Researcher: A tryptophan in a loop marks this site on an SMI1/KNR4 family protein from Comamonadaceae. The binder is a nanobody, numbered sequentially rather than by an antibody scheme.

Target: MEQPSSSPTVRLDEAALRAIASAYPGLAADYLAYLRDTGWGESASGCMIYSAPVPAHEIYGPDAALGGKLLLGDDFQGHCLGYDLQARCYGEVSPEGLWQPWPADQGLASYVA

Starting binder: QWQLVESGGGLVQAGGSLRLSCTASGFTISPRLMGWYRQTAGNEREWVAFINDGGQAAYADSVKGRFTISRDNAKNTVYLQMNSLKPEDTAVYYCAAHHGPRLSHAHWGQGTPVTVSS

Here is the predicted structure of the unmutated complex.
């Protein structure tokens, strides 16, 4: 398989991945695998994948509707990919700050590919 | 109103240097991922560099070793130091803030043009 030389992604090393996993027990394994195997940055779909989760409250304020949610990426148009640590599912946060969960079996691949 | 304003572009000869700045107003760049992109006429905007809130950076292969992204959260500003410039670096350079509440149409600045003459 040919390595894309112009890929906008940077893989994380094992120490960085362990730090993320320790900070967020229960974080999706396929997100961590993506950071290891493909890396953070602009994905093949054109959406951004962050180098680490960002707690949603740090962006949207301490609104209880986004408690326990992490931001993992965005589409450059105000929609964020998120992960609910309590429900253990991905979802999206709209530009208005509204959470929309994905089905429990929907993983990161649908966002990055 | 939330804005990003790029500055520091211009005309420079190959081998020269420029430093671009991007200042945010109306919101803080912390804890956001910030990035620089560039676009030539008739082409899609391409990724150049990203920097997270902790100062860790990533670069496109075409600019590694020549460009350095940095941030000063206290000044709400991101920089792109461009050294060893090549004619292929000619583009309009845009700053972007990753994620901001209610910023669906304002995640990008207006751009600062850079022309590198051979």
């Amino acid at each position: 398989m040919e390595q894309p030389s112009s890929s906008p992604t940077v893989r994380l090393d094992e120490a960085a991945l362990r730090a993320i996993a320790s900070a967020y027990p229960g974080l999706a394994a396929d997100y961590l695998a993506y950071l290891r195997d493909t890396g953070w940055g602009e994905s093949a779909s054109g959406c951004m994948i962050y180098s680490a989760p960002v707690p949603a409250h740090e962006i949207y304020g301490p609104d209880a509707a986004l408690g326990g949610k992490l931001l993992l990426g965005d589409d450059f148009q105000g929609h964020c990919l998120g992960y609910d640590l309590q429900a253990r599912c991905y979802g999206e946060v709209s530009p208005e700050g509204l959470w929309q969960p994905w089905p429990a079996d929907q993983g990161l691949a649908s966002y990055v590919a | 109103q939330w804005q990003l304003v790029e500055s520091g572009g211009g005309l420079v000869q190959a081998g020269g240097s420029l430093r671009l700045s991007c200042t945010a107003s109306g919101f803080t760049i912390s804890p956001r991922l910030m990035g620089w992109y560039r676009q030539t006429a008739g082409n899609e905007r391409e990724w150049v560099a990203f920097i997270n809130d902790g100062g860790q950076a990533a670069y496109a292969d075409s600019v590694k070793g020549r460009f350095t992204i940095s941030r000063d959260n206290a000044k709400n500003t991101v920089y792109l130091q461009m050294n060893s410039l090549k004619p292929e670096d000619t583009a309009v350079y845009y700053c972007a803030a990753h994620h901001g509440p209610r910023l669906s149409h304002a995640h990008w600045g207006q751009g600062t043009p850079v022309t590198v003459s051979s």

Modeller: All structures and outcomes here are computed rather than measured, so real binding may differ. Each mutant is compared with its parent, the best binder so far.

Researcher: What does A58->V + H98->L do to the strength of the complex?

Modeller: Nothing notable is predicted. In CDR2, valine keeps alanine's contacts with target V10 and W40. In CDR3, leucine still lies against target M48 and F76 but cannot make histidine's hydrogen bond to D74. The binder also shifts.

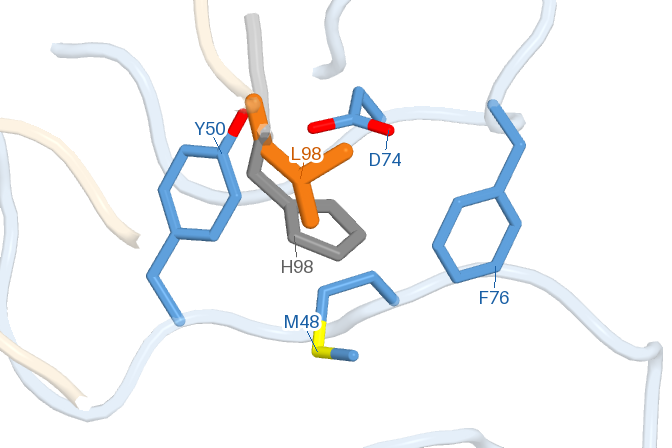
H98->L beside target M48, D74 and F76, with the old side chain gray, the new one orange and target residues blue. Here and below, any dashes link polar atoms that lie close in one sampled model; the text counts only contacts that most of the models share.

Researcher: Does H98->L alone do anything to binding at all?

Modeller: Yes, it greatly weakens predicted binding, leaving no reliable pose. Losing the bond to target D74 may be costly, and V58 apparently compensates in the previous mutant.

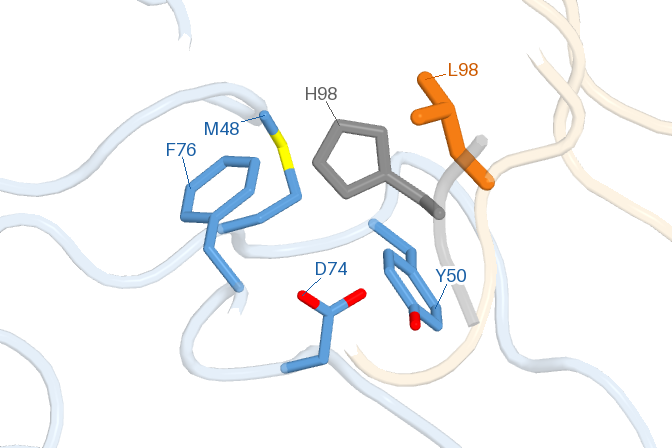
H98->L among target M48, Y50, D74 and F76.

Researcher: Does P31->N + A58->V strengthen binding?

Modeller: No, predicted binding stays about the same. CDR1 position 31 leaves target I59 and only grazes E58, while valine again meets target V10 and W40.

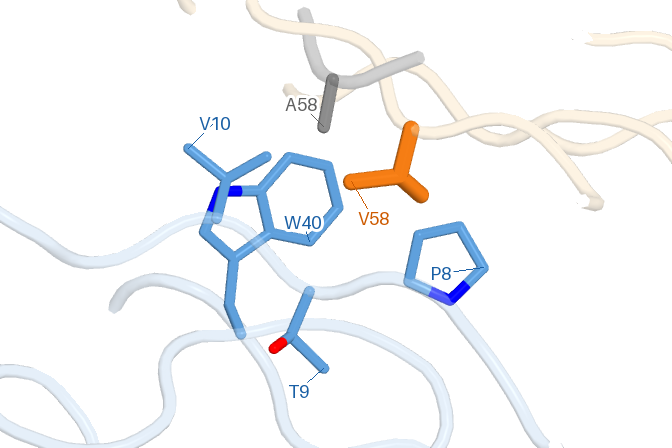
A58->V near target P8, T9, V10 and W40.

Researcher: Would L33->P + G100->Y tighten or loosen the grip?

Modeller: Loosen it, the prediction says, with the binder's placement uncertain. Proline may sacrifice leucine's packing against target W40 and M48, or tyrosine may crowd a spot where glycine just reaches target I59.

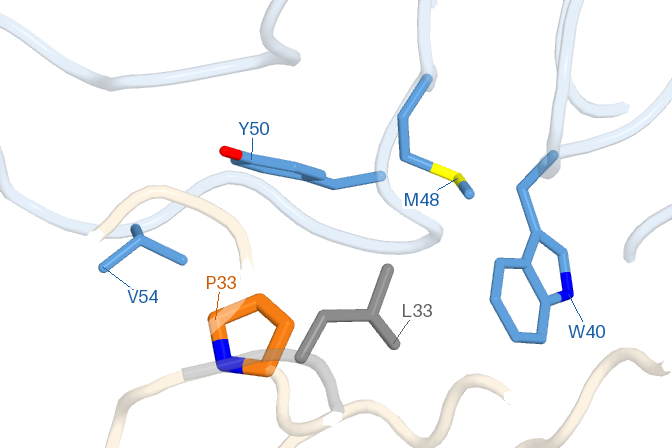
L33->P near target W40, M48 and Y50.

Researcher: What does F50->Y + G100->N do to the complex?

Modeller: Nothing notable, as modelled. Tyrosine preserves the aromatic contact with target W40 and M48, and asparagine finds no lasting partner.

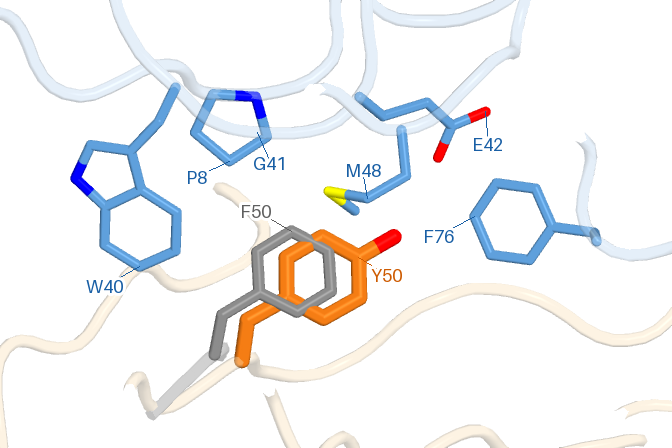
F50->Y beside target W40, M48 and F76.

Researcher: Does H98->F affect binding at all?

Modeller: Yes, predicted binding is far weaker, with no dependable pose. Like leucine, phenylalanine cannot hydrogen-bond to target D74, which may matter in this parent.

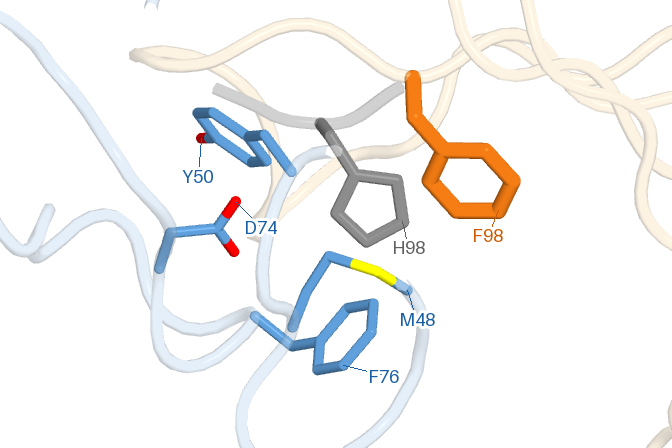
H98->F beside target M48, D74 and F76.

Researcher: Does F50->L + H99->N strengthen binding?

Modeller: No, computed binding is about level. Leucine still covers target W40 and M48, so a ring seems optional there. Position 99 trades target Y50 and I59 for V54.

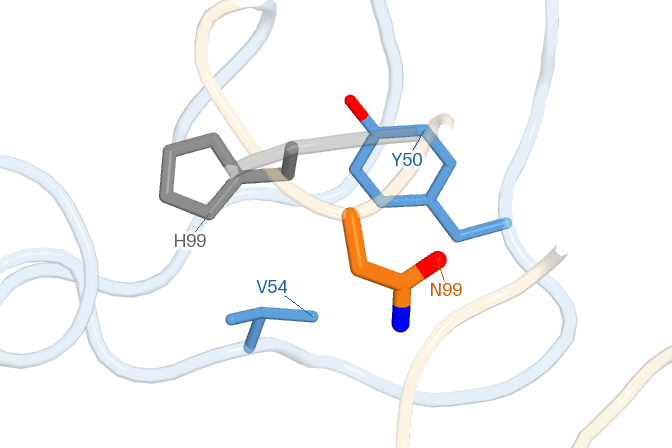
H99->N near target Y50 and V54, with the old binder laid onto the new pose.

Researcher: Would H98->L + H99->P tighten or loosen the grip?

Modeller: Tighten it greatly, by prediction, and this mutant becomes the parent. Leucine keeps target M48 and F76 without the D74 bond, proline keeps target Y50 and I59, and binder R102 gains a hydrogen bond to the backbone of target Y60. Since H98->L alone does badly, proline makes the difference here, perhaps by fixing CDR3 in a shape that suits leucine.

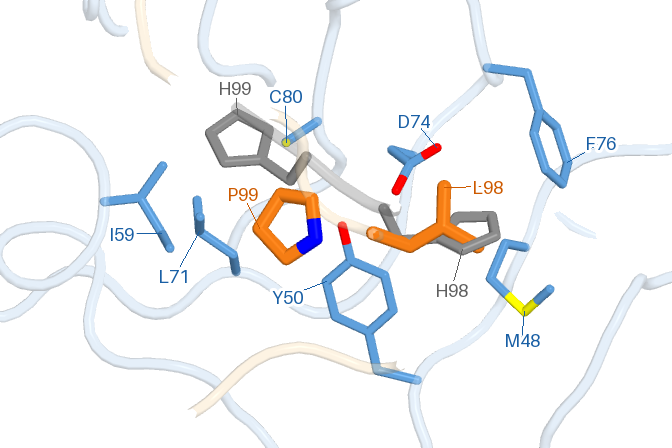
H98->L + H99->P among target M48, Y50, I59, D74 and F76.

Researcher: What does P31->N do to the strength of this complex?

Modeller: It is predicted to weaken it. Packing against target E58 becomes a hydrogen bond, while binder R102 loses its bond to the backbone of target E96. A new hydrogen bond need not be a net gain.

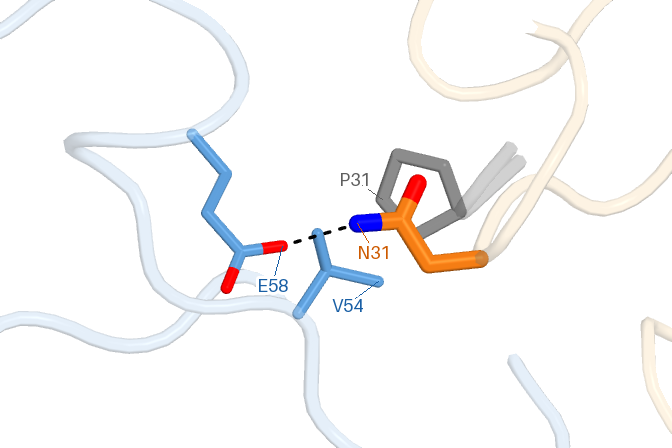
P31->N near target V54 and E58.

Researcher: Does P99->I do anything to binding?

Modeller: Yes, modelled binding falls sharply and no pose is trustworthy. Isoleucine is hydrophobic enough for target Y50 and I59, so proline's compact shape or backbone constraint is probably what is missing.

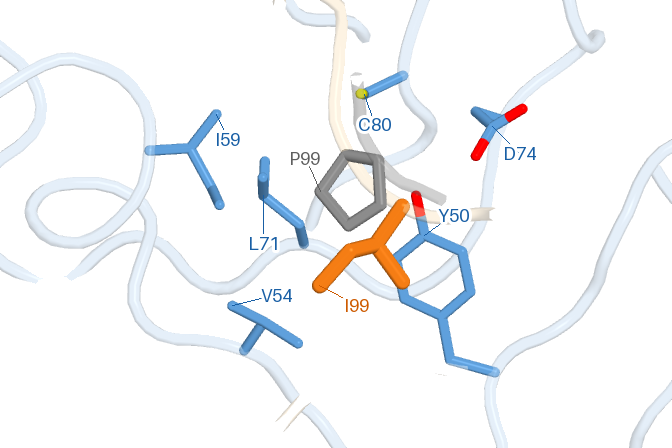
P99->I among target Y50, V54, I59 and L71.

Researcher: Does A58->V + R102->A strengthen binding?

Modeller: Yes, it strengthens predicted binding, and both changes carry forward. In a shifted pose, valine reaches target P8, T9, V10 and W40, where alanine meets only W40. Binder A102 still rests on target Y60 but lacks arginine's bonds to the Y60 and E96 backbones. Broader hydrophobic packing may outweigh those bonds, though neither change is isolated in this parent.

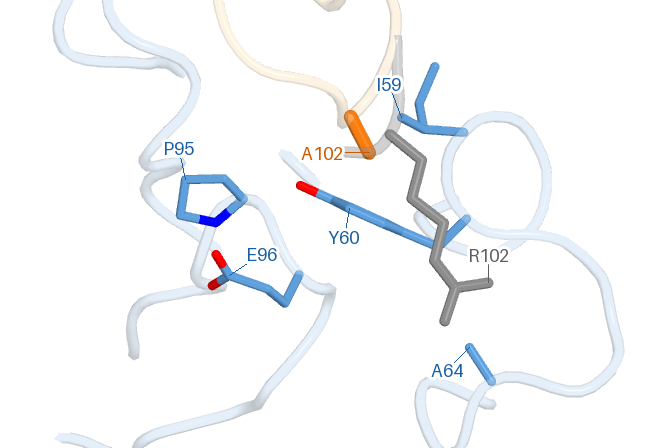
R102->A near target Y60, P95 and E96.

Researcher: Would L33->F tighten or loosen the grip?

Modeller: It is expected to loosen it. Phenylalanine keeps target W40 and Y50 but swaps M48 for S51, and binder Q56 loses its contact with target V10 and its hydrogen bond to W40. The ring may be too bulky here.

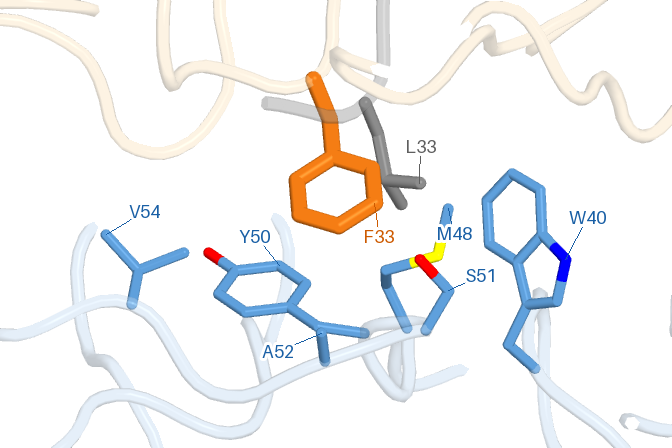
L33->F among target W40, M48, Y50 and S51.

Researcher: What does F50->R + A102->Y do to the complex?

Modeller: It weakens it greatly in the prediction, and no clear pose emerges. Arginine brings a charge to where phenylalanine meets the target's nonpolar M48 and F76. That is a plausible cause, but the added bulk beside target Y60 could also contribute.

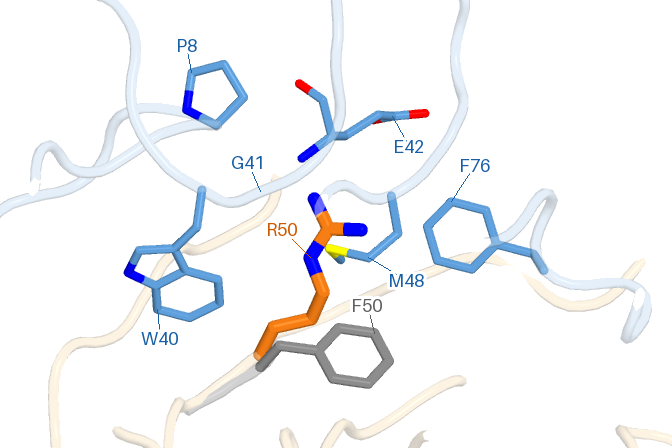
F50->R near target W40, M48 and F76, with the mutant laid onto the parent's pose.

Researcher: Does I51->G + H105->N do anything at all?

Modeller: Not really, it is predicted to be neutral. Before and after, position 51 only brushes target W40, and position 105 skims the target around Q77.

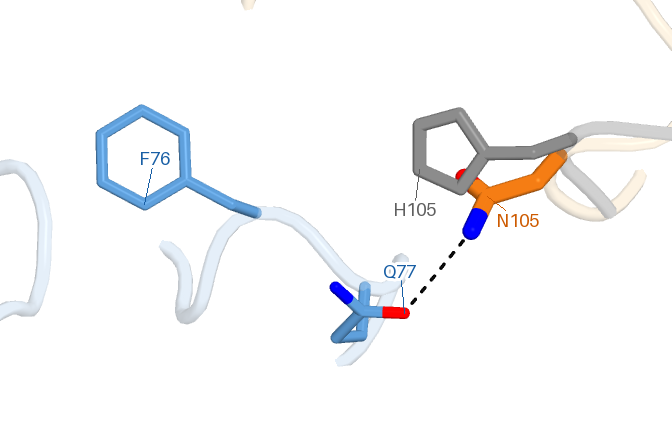
H105->N beside target F76 and Q77.

Researcher: Does Y59->F strengthen binding?

Modeller: No, modelled binding is about the same. Tyrosine hardly reaches target S7 and phenylalanine has no steady partner, so the hydroxyl seems dispensable.

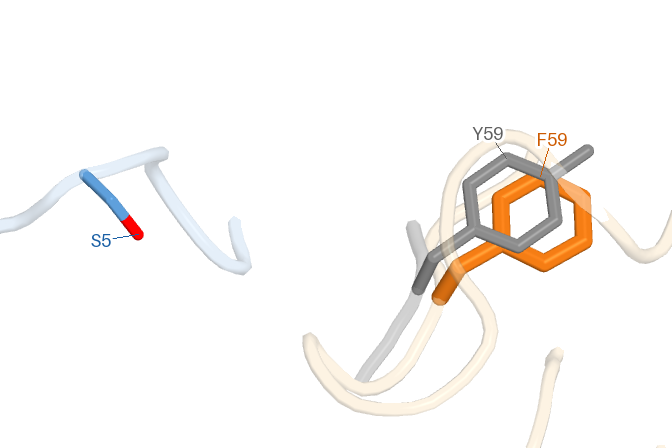
Y59->F near target S5.

Researcher: Would P99->Y tighten or loosen the grip?

Modeller: Loosen it considerably, as computed. In this parent, proline nestles among target Y50, V54, I59 and L71. Tyrosine keeps only Y50 and V54, and binder L33 loses target M48 and Y50, suggesting that the large ring disturbs the surrounding fit.

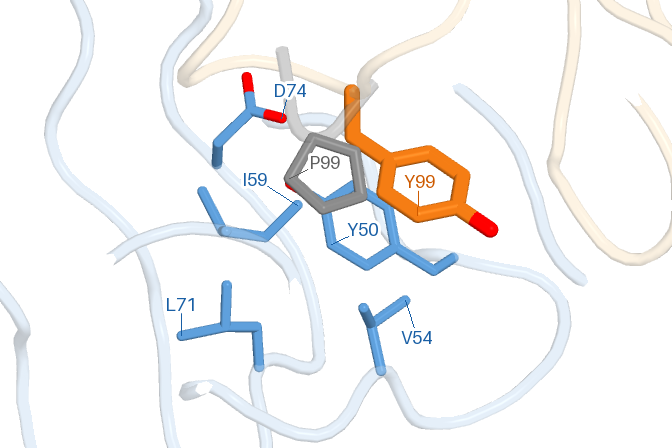
P99->Y among target Y50, V54, I59 and L71.

Researcher: What does P31->N do to the complex with the current parent?

Modeller: It strengthens it in the prediction and is kept. Proline has no steady target contact here, asparagine just brushes target V54, and binder L98 loses target Y50, so contacts don't explain the gain. The same change hurts in the earlier parent, perhaps because proline there has packing against target E58 to lose.

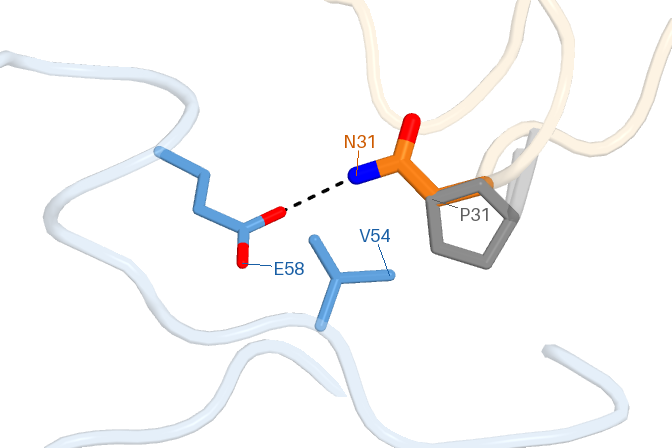
P31->N beside target V54 and E58.

Researcher: Does P99->L + P101->I affect binding?

Modeller: Yes, predicted binding is much weaker. Leucine gains target M48 and a backbone hydrogen bond to Y50 but gives up V54, I59 and L71. Isoleucine keeps target C80 and adds Y50 and I59. Meanwhile, binder L98 loses target M48 and F76, so replacing both prolines may reshape the loop.

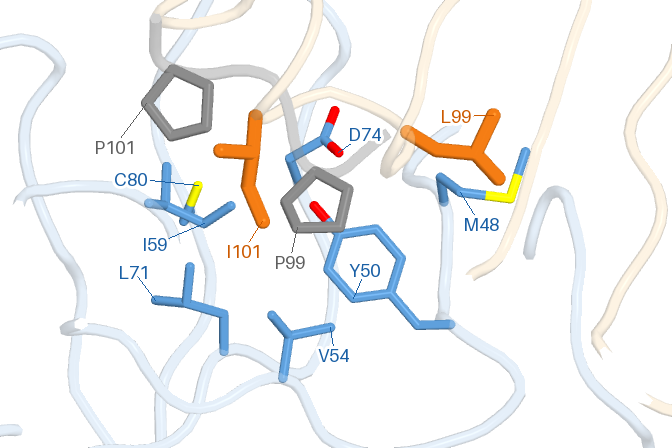
P99->L + P101->I among target M48, Y50, I59 and C80.

Researcher: Does I51->V + N52->S strengthen binding?

Modeller: No, computed binding gets weaker. Serine stays against target W40 but loses asparagine's hydrogen bond to target S51, perhaps because it is shorter. Valine has no steady contact, and binder W47 loses its bond to target E42. Either change could be responsible.

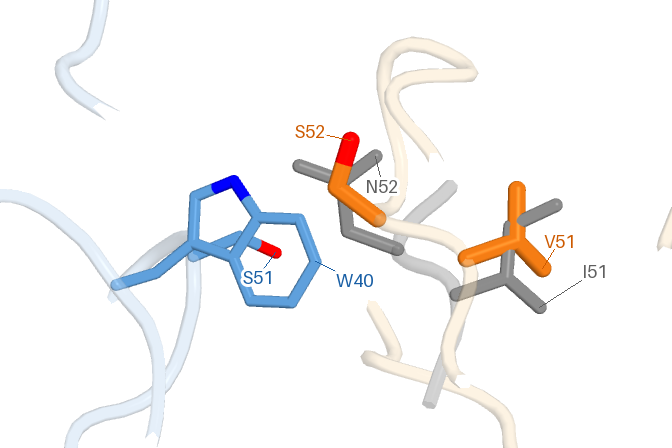
I51->V + N52->S near target W40 and S51.

Researcher: Which design comes out best overall?

Modeller: The one carrying P31->N + A58->V + H98->L + H99->P + R102->A. Its modelled interface is confident, and it is predicted to bind far better than the start.

Final binder: QWQLVESGGGLVQAGGSLRLSCTASGFTISNRLMGWYRQTAGNEREWVAFINDGGQAVYADSVKGRFTISRDNAKNTVYLQMNSLKPEDTAVYYCAALPGPALSHAHWGQGTPVTVSS

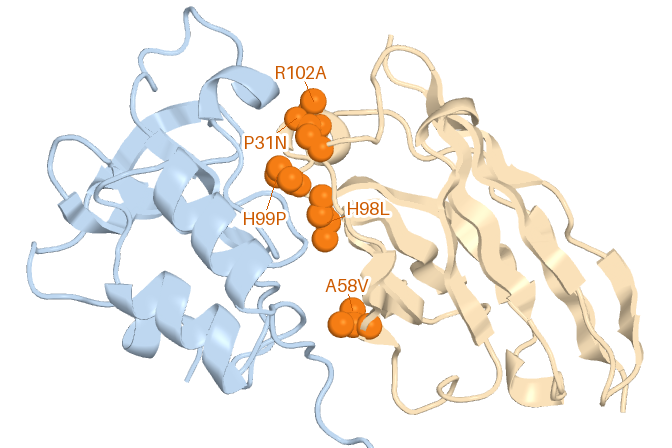
The final complex, with the target pale blue, the binder pale orange and side chains that differ from the start as orange spheres.

Researcher: What does this target want from a binder?

Modeller: The predictions favor closely fitted hydrophobic side chains. In CDR3, that means proline at 99 against target Y50, V54, I59 and L71, paired with leucine at 98 on target M48 and F76. Target W40 is surrounded by binder L33, F50 and V58, the last favored together with a small alanine at 102. Framework aromatics Y37 and W47 also cover target F76. Polar contacts complete the site, with binder N52 hydrogen-bonding to target S51, binder Q56 to target W40, and binder W47 to target E42.

The predictions argue against larger residues in place of binder P99, phenylalanine at 33, and a hydrophobic replacement for H98 on its own. Proline at 33, arginine at 50 and serine at 52 are suspect too, though each appears only alongside another change. Peripheral positions 59 and 105 tolerate the changes tried, while asparagine at 31 helps or hurts depending on the parent.